The starting design is an antibody Fv set against an Arm DNA-binding domain-containing protein from Bilophila wadsworthia.

Target: MPLTDTRIKAAKPTDKVYKIYDAEGLYIEVPLTGSKRWRFKYRINGKEKRISLGIYPEIGLKDARENVMKLESRLRRAGTPAS

Starting design: VH: QVQLVQSGAEVKKPGSSVKVSCKASGGTFSKLAIGWVRQAPGQGLEWVGSVIASDGETNYARKFQGRVTITADKSSNIAYMELTSLRFEDTAVYYCARIGDYDDDDDDVDLDTGFDVWGQGTTVTVSS VL: QSALTQPPSASGSPGQSVTISCTGTYNDDDIFTPISWYQQHAGKVPKLMIFEDNLRASGVPDRFSGSKSGNTASLTVSGLQAEDEADYYCSSLDVIKQRWVFGGGTKLTVL

Predicted starting complex, target first:
């Protein structure tokens, strides 16, 4: 299911780092301590890679999605499809 | 807890080659990415290239493409950087450094941590 | 074609704050990738200070802080101490080219 701000705010640390997926390879990572972090999984040269897109809430859900769209556009121009 | 120990200083002539080693200990080598960064006297840091130990994937800086070969030997936990056709301007300290840790949920390398563990450096002097 | 531009020098007096900038020039003029910061004392190996834009590496005092706005990252050193005198480098990964880049470095002088 896509994320909402309510769902992100309600996410609590557990005994293990965990992920909550949005769409198009975007997810938020909930650490044991500290800020929740945006991650983006993508493919380049046939391999899956991961990159941070910033810290929630400094980077909001809308901004994280826009950053994914910008990066996917750049990856497409380079001939690398989004995963 | 990961430590990187590099081979000793080298003095080389122009046109020759150098191969620097970087032995990793205290971690799981097959989950490492190893980068090579050099620093000429009085100059800044310059990335040369990197290797992902698990599959041997390499990436090189444009200026070194064609002269550098970076490898990882999982059986010995050693990464190597070989630079050929040496020039006077290749005189530098060459560092190996770990790039991030492997995410246990994925096969990808986590490049977000940057260069968090550094070797002691290997001085390569190119002189006639 | 990525480049990271830093001022060549910065200075401050003990107890003051100093900010060092790192401005990226990617094709779309945005930095999408995390910035890391390295401290290098003369004759020593570089040391990771900040990663993922604003996270401190283990053992780094909280008077070192990182931020990023648009295509400019900043390292702020507050409560400046003599031991903070060093060269500072930013670095980032170009996710399209899969290549790292370092800034040219900033020599921080403590008066």
């Amino acid at each position: 299911m896509p994320l909402t701000d309510t769902r992100i705010k309600a996410a609590k640390p557990t005994d293990k780092v965990y992920k909550i997926y949005d769409a198009e390879g975007l997810y938020i990572e909930v650490p044991l301590t500290g800020s929740k972090r945006w991650r983006f999984k993508y493919r380049i040269n046939g391999k899956e890679k991961r990159i941070s897109l910033g810290i929630y809430p400094e980077i909001g859900l809308k901004d994280a999605r826009e950053n994914v769209m910008k990066l996917e556009s750049r990856l497409r121009r380079a001939g690398t499809p989004a995963s | 807890q990961v430590q990187l120990v590099q081979s000793g200083a080298e003095v080389k002539k122009p046109g020759s080659s150098v191969k620097v080693s970087c032995k990793a200990s205290g971690g799981t080598f097959s989950k490492l990415a190893i980068g090579w960064v050099r620093q000429a006297p009085g100059q800044g840091l310059e990335w040369v290239g990197s290797v992902i130990a698990s599959d041997g994937e390499t990436n090189y800086a444009r200026k070194f493409q064609g002269r550098v070969t970076i490898t990882a030997d999982k059986s010995s936990n050693i990464a190597y950087m070989e630079l050929t056709s040496l020039r006077f301007e290749d005189t530098a300290v060459y560092y190996c450094a770990r790039i991030g840790d492997y995410d246990d949920d994925d096969d990808d390398v986590d490049l977000d941590t940057g260069f968090d563990v550094w070797g002691q450096g290997t001085t390569v002097t190119v002189s006639s | 074609q990525s480049a990271l531009t830093q001022p060549p020098s910065a200075s401050g007096s003990p107890g003051q704050s100093v900010t060092i900038s790192c401005t990226g020039t990617y094709n779309d003029d945005d930095i999408f990738t995390p910035i890391s910061w390295y401290q290098q004392h003369a004759g020593k190996v570089p040391k990771l200070m900040i990663f993922e834009d604003n996270l401190r590496a283990s053992g780094v005092p909280d008077r070192f802080s990182g931020s990023k706005s648009g295509n400019t990252a900043s390292l702020t050193v507050s409560g400046l101490q003599a031991e903070d005198e060093a060269d500072y480098y930013c670095s980032s990964l170009d996710v399209i080219k899969q290549r790292w880049v370092f800034g040219g470095g900033t020599k921080l002088t403590v008066l």

Residues are numbered sequentially along each chain; those marked heavy or light are the antibody's, and all others are the target's. An aspartate-rich heavy CDR-H3 lies across basic strands bearing Lys19, Arg39 and Arg50, while CDR-H2 reaches Lys47. The light chain covers Ile51 and Ser52 and meets the helix carrying Leu71, Arg74 and Leu75.

Every structure and binding outcome here is a computed prediction, not a measurement. Each round modifies the reference, the best design so far.

## Round 1

Problem: Heavy Asp55 and Asp110 form salt bridges with Lys47 and Arg50, and light Ile96 rests on Arg74 and Leu75. What if both aspartates become asparagine, and isoleucine 96 becomes aspartate?

Solution: Predicted affinity is about level, so the reference stays. Both heavy positions lose their bridges, while light Asp96 gains one with Arg74, perhaps offsetting them.

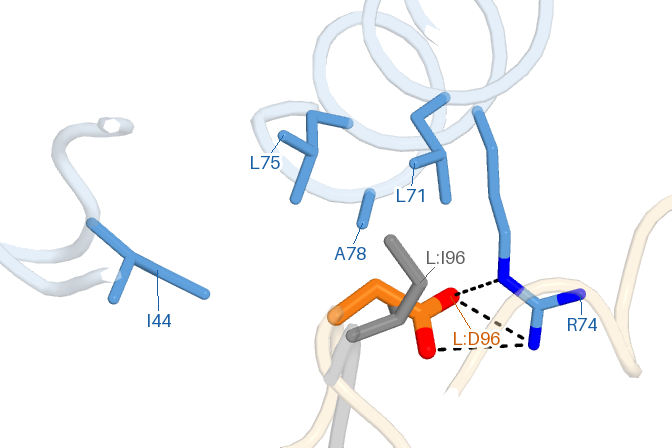
Light isoleucine 96 to aspartate near Arg74 and Leu75, with the old side chain gray, the new one orange and target residues blue. The close-ups each come from a single predicted structure, whose polar contacts are dashed; the text goes by what most predictions agree on, which may be fewer bonds.

## Round 2

Problem: Light Asp28 pairs with Arg77, and light Asn54 grazes Arg37 and Ile55. What comes of aspartate 28 to serine with asparagine 54 to aspartate?

Solution: The pair is a predicted loss and is dropped. The variant has no reliable placement, so its contacts cannot explain why.

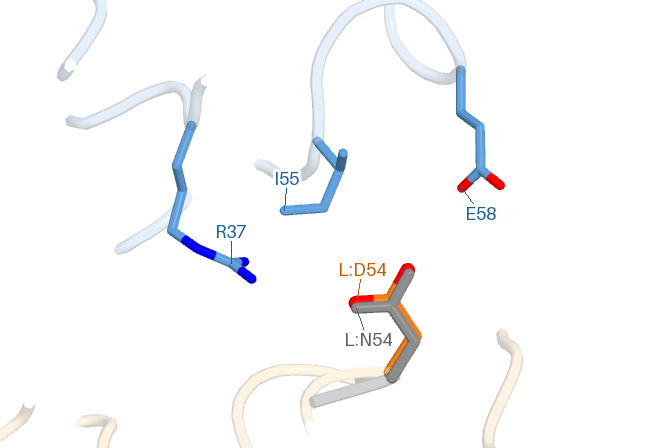
Light asparagine 54 to aspartate, overlaid on the earlier pose, near Arg37, Ile55 and Glu58.

## Round 3

Problem: Heavy Glu57 bridges to Lys47 and Lys49; light Pro34 sits against Ile51 and Ser52. How do glutamate 57 to leucine and proline 34 to glutamate fare?

Solution: The modelled interaction holds steady, and neither is kept. Heavy Leu57 forfeits its bridges, but light Glu34 pairs with Arg39 and hydrogen bonds to the Ser52 backbone, plausibly an even trade.

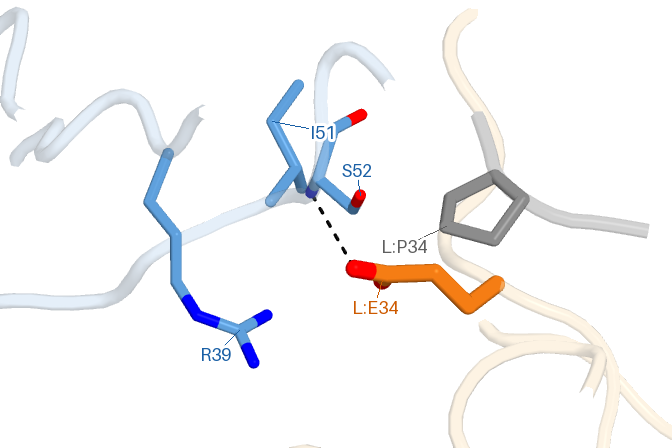
Light proline 34 to glutamate beside Arg39, Ile51 and Ser52.

## Round 4

Problem: Light Ile96 leans on Arg74 and Leu75. What does isoleucine 96 to valine do alone?

Solution: Predicted affinity hardly moves, and the reference stands. Valine keeps the Arg74 contact without Leu75, suggesting the extra carbon adds little here.

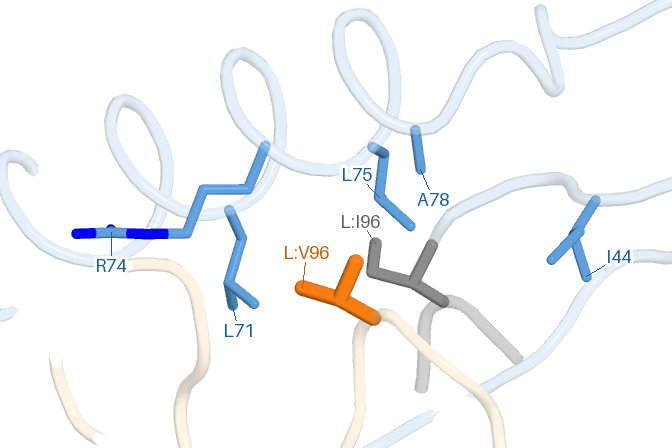
Light isoleucine 96 to valine among Leu71, Arg74 and Leu75.

## Round 5

Problem: Heavy Tyr102 and Leu111 have no stable target contacts. What if tyrosine 102 to arginine and leucine 111 to aspartate join light isoleucine 96 to valine, beside Arg74 and Leu75?

Solution: Predicted affinity rises, making this the new reference. Heavy Arg102 bridges to Glu29, despite nearby Arg37 and Arg39, while heavy Asp111 only brushes Arg50. Valine alone was neutral, so the heavy substitutions probably matter, though neither is isolated.

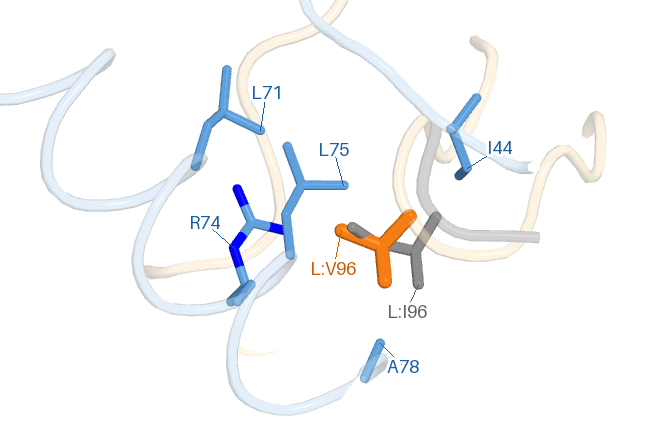
Light isoleucine 96 to valine, shown with Ile44, Arg74 and Leu75.

## Round 6

Problem: Heavy Asp103 pairs with Arg50, and light Pro34 covers Ile51 and Ser52. What follows from aspartate 103 to serine plus proline 34 to aspartate?

Solution: The modelled interaction gets weaker, so both are discarded. Heavy Ser103 loses touch with the target, light Asp34 holds Ser52 but not Ile51, and the pose shifts. Either the lost bridge or the lost hydrophobic contact could be responsible.

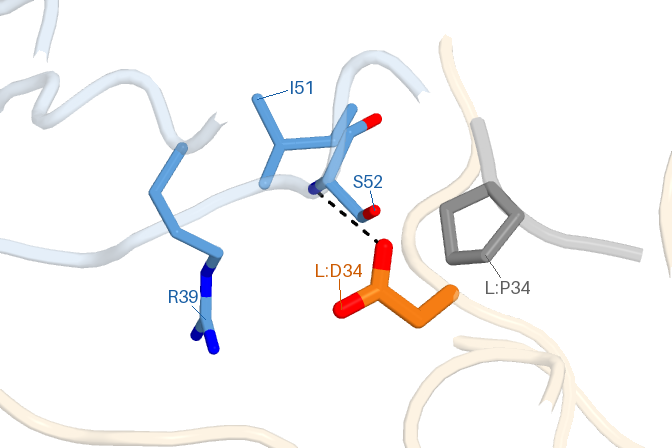
Light proline 34 to aspartate near Arg39, Ile51 and Ser52.

## Round 7

Problem: Heavy Asp111 only skims Arg50. How does aspartate 111 to phenylalanine compare?

Solution: It is expected to make little difference, and aspartate stays. The ring merely brushes Lys49 and Arg50, so neither side chain seems important in this pose.

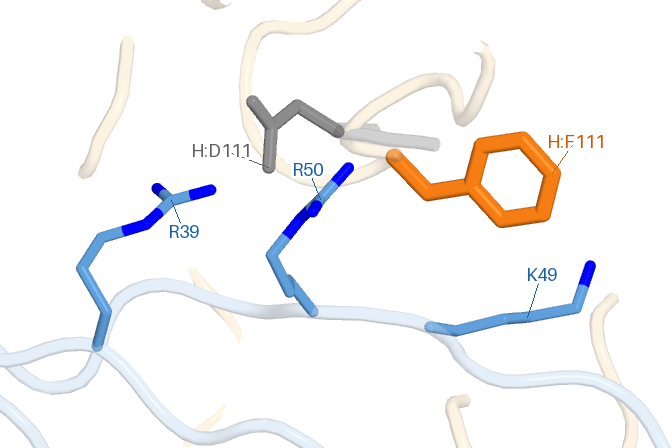
Heavy aspartate 111 to phenylalanine near Arg39, Lys49 and Arg50.

## Round 8

Problem: Heavy Arg102 pairs with Glu29, heavy Val109 grazes Glu48 through Arg50, and light Gln98 hydrogen bonds to Tyr42 and Lys49. What about arginine 102 to tyrosine, valine 109 to isoleucine and glutamine 98 to asparagine?

Solution: A large predicted loss leaves the reference in place. The Glu29 bridge disappears, heavy Ile109 finds no steady partner, and light Asn98 appears too short for glutamine's hydrogen bonds. Their separate costs are unknown.

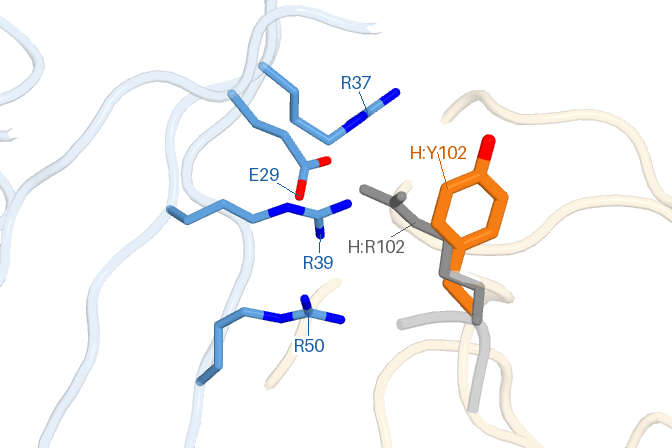
Heavy arginine 102 to tyrosine among Glu29, Arg37, Arg39 and Arg50.

## Round 9

Problem: Light Thr33 just reaches Ile51, and light Arg99 has no lasting target contact. What happens with threonine 33 to serine and arginine 99 to histidine?

Solution: Together they give a predicted gain and become the reference. Neither new residue holds the target, but heavy Glu57 now hydrogen bonds to Asn45 and heavy Asp112 pairs with Lys49. The effect looks indirect, perhaps through loop shape or less positive charge facing a basic target.

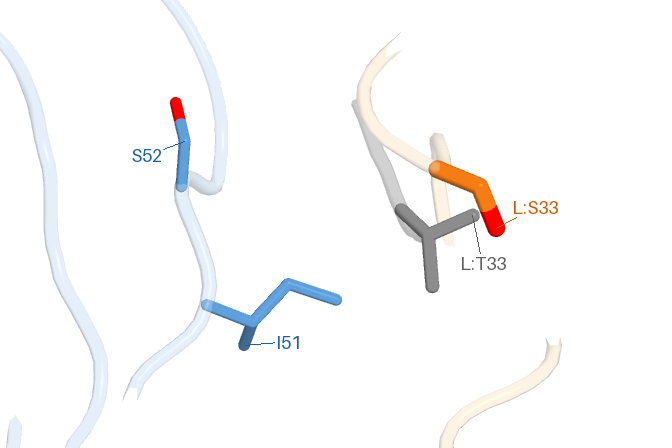
Light threonine 33 to serine near Ile51 and Ser52.

## Round 10

Problem: Heavy Asp55 bridges to Lys47, heavy Asp111 now bridges to Arg39 and Arg50, and light Ile31 nestles against Asn67, Lys70 and Leu71. What of aspartate 55 to asparagine, aspartate 111 to methionine and isoleucine 31 to phenylalanine?

Solution: Predicted affinity falls sharply, and none is kept. Both heavy positions lose their bridges, and light Phe31 scarcely reaches Asn67. Earlier designs tolerated losing either aspartate, which points tentatively to the ring, though heavy Asp111 has since gained partners.

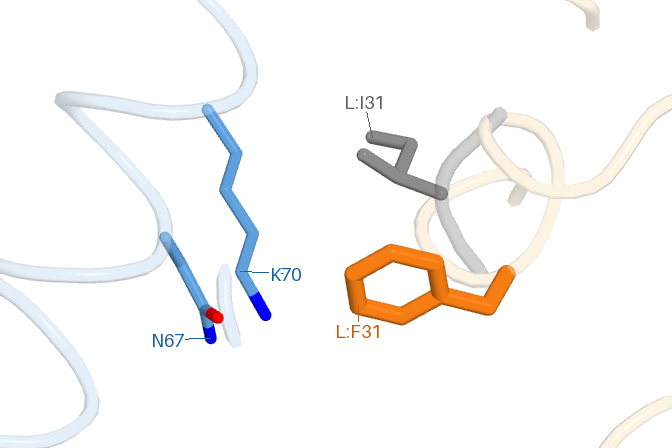
Light isoleucine 31 to phenylalanine near Asn67 and Lys70, with the old binder overlaid on the new pose.

## Round 11

Problem: Light Val96 now touches both Arg74 and Leu75. What does valine 96 to isoleucine do in this setting?

Solution: The reversal is expected to hurt, so valine remains. Isoleucine touches the same residues, but light Asp94 loses its bridge to Arg74. Since the two tied in round 4, the extra bulk probably matters only in some surroundings.

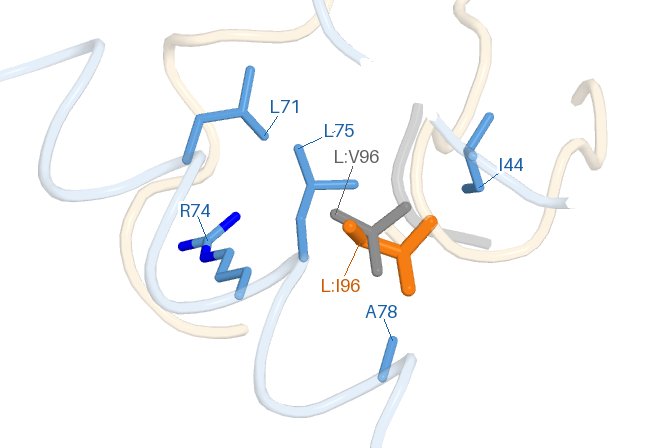
Light valine 96 to isoleucine against Leu71, Arg74 and Leu75.

## Round 12

Problem: With light Val96 still against Arg74 and Leu75, how does valine 96 to serine fare?

Solution: Predicted affinity is far lower, and valine again stays. Serine makes only glancing contact, and light Pro34 slips off Ile51. A likely reason is that serine offers neither valine's hydrophobic surface nor the charge that paired with Arg74 in round 1.

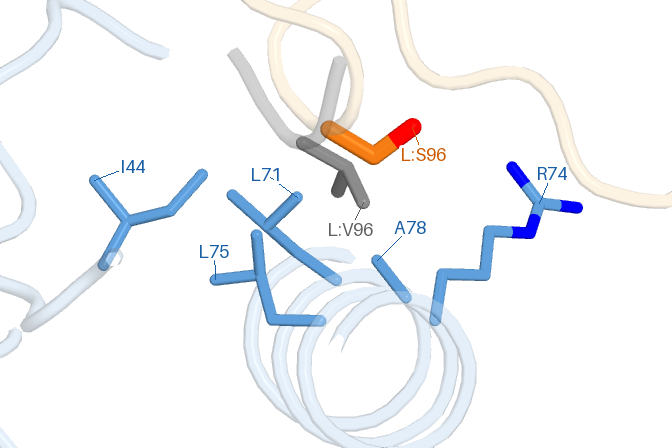
Light valine 96 to serine near Ile44, Leu75 and Ala78.

## Round 13

Problem: Heavy Ile52 lies against Lys47. What results from isoleucine 52 to serine?

Solution: The modelled interaction gets stronger, and this becomes the reference. Serine hardly meets Lys47, while heavy Asp110 gains a bridge to Lys49 and bridges to Arg37 and Arg39 are lost elsewhere. Less bulk may let the loops settle differently, but the contacts give no clear explanation.

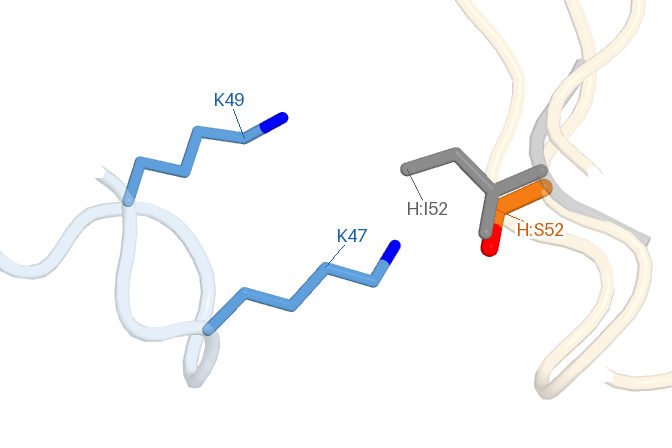
Heavy isoleucine 52 to serine beside Lys47 and Lys49.

## Round 14

Problem: Heavy Asp110 pairs with Lys49 and makes backbone hydrogen bonds with Glu48 and Arg50. What does aspartate 110 to arginine do?

Solution: Predicted affinity falls, so aspartate is retained. The backbone bonds survive but the bridge does not, and a positive charge probably suits this basic strand poorly.

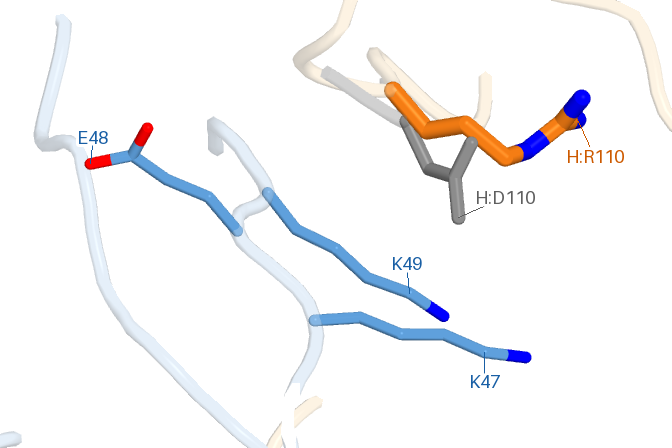
Heavy aspartate 110 to arginine alongside Lys47, Glu48 and Lys49.

## Round 15

Problem: Heavy Asp105 bridges to Lys19 and Arg50. What is the effect of aspartate 105 to asparagine?

Solution: The modelled interaction is essentially unchanged, as is the reference. Both bridges vanish, suggesting they add little, perhaps because water competes for these charges.

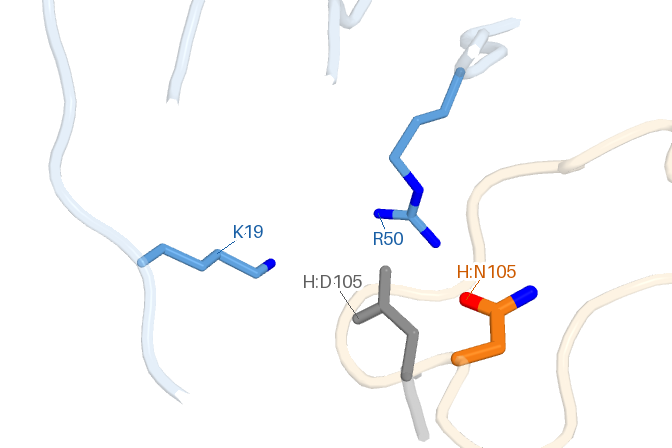
Heavy aspartate 105 to asparagine near Lys19 and Arg50.

## Round 16

Problem: Heavy Arg102 pairs with Glu29, heavy Asp105 with Lys19 and Arg50, and light Ile31 lies on Asn67, Lys70 and Leu71. What about arginine 102 to glutamine, aspartate 105 to tyrosine and isoleucine 31 to tryptophan?

Solution: The set is expected to hurt badly and is dropped. Heavy Tyr105 reaches Val17 and hydrogen bonds to Glu29, but heavy Gln102 and light Trp31 both disengage. Those lost contacts are the likelier causes, though neither is tested alone.

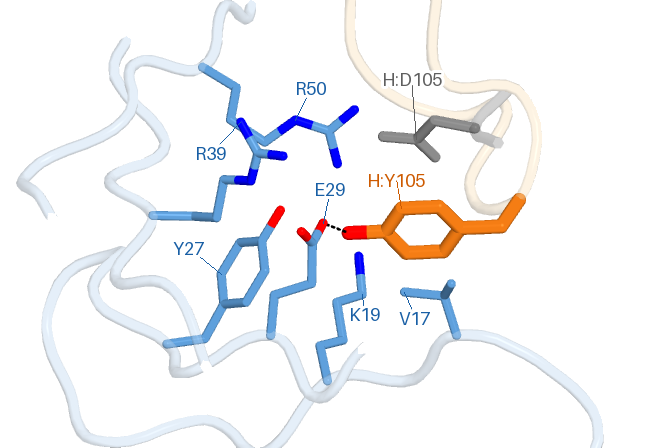
Heavy aspartate 105 to tyrosine among Val17, Lys19, Glu29 and Arg50.

## What the target wants

The best design comes from round 13, with a confidently modelled interface and far higher predicted affinity than the start. It carries heavy Ser52, Arg102 and Asp111, and light Ser33, Val96 and His99.

Final design: VH: QVQLVQSGAEVKKPGSSVKVSCKASGGTFSKLAIGWVRQAPGQGLEWVGSVSASDGETNYARKFQGRVTITADKSSNIAYMELTSLRFEDTAVYYCARIGDRDDDDDDVDDDTGFDVWGQGTTVTVSS VL: QSALTQPPSASGSPGQSVTISCTGTYNDDDIFSPISWYQQHAGKVPKLMIFEDNLRASGVPDRFSGSKSGNTASLTVSGLQAEDEADYYCSSLDVVKQHWVFGGGTKLTVL

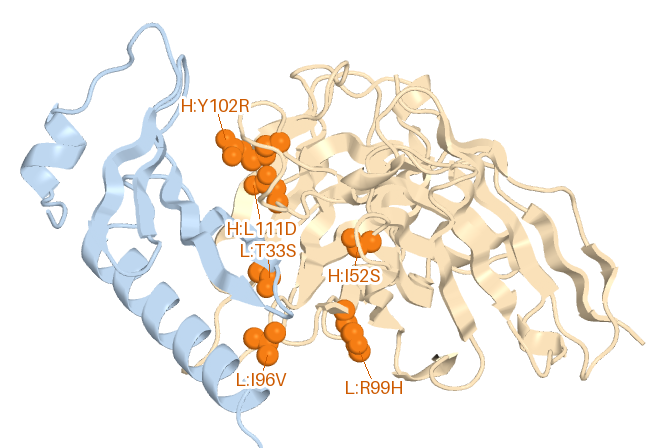
The final complex, with the target pale blue, the binder pale orange and side chains that differ from the start as orange spheres.

Along the basic strands, the predictions favor an acidic CDR-H3, with heavy Asp110 pairing with Lys49 and its backbone bonded to Glu48 and Arg50. Not every salt bridge counts, as heavy position 105 shows. A local exception is Glu29, which appears to suit arginine at heavy 102, although that evidence comes from combined substitutions.

On the light chain, they favor compact hydrophobic residues: valine at 96 against Arg74 and Leu75 and, less certainly, isoleucine at 31 against Leu71. Light Pro34 and Val95 cover Ile51, and light Gln98 reaches Lys49. A small serine is preferred to isoleucine at heavy 52.

The predictions argue against arginine at heavy 110 and serine at light 96. Aromatic rings at light 31 and removal of heavy Arg102 also deserve caution, since every combination containing either brings a large predicted loss.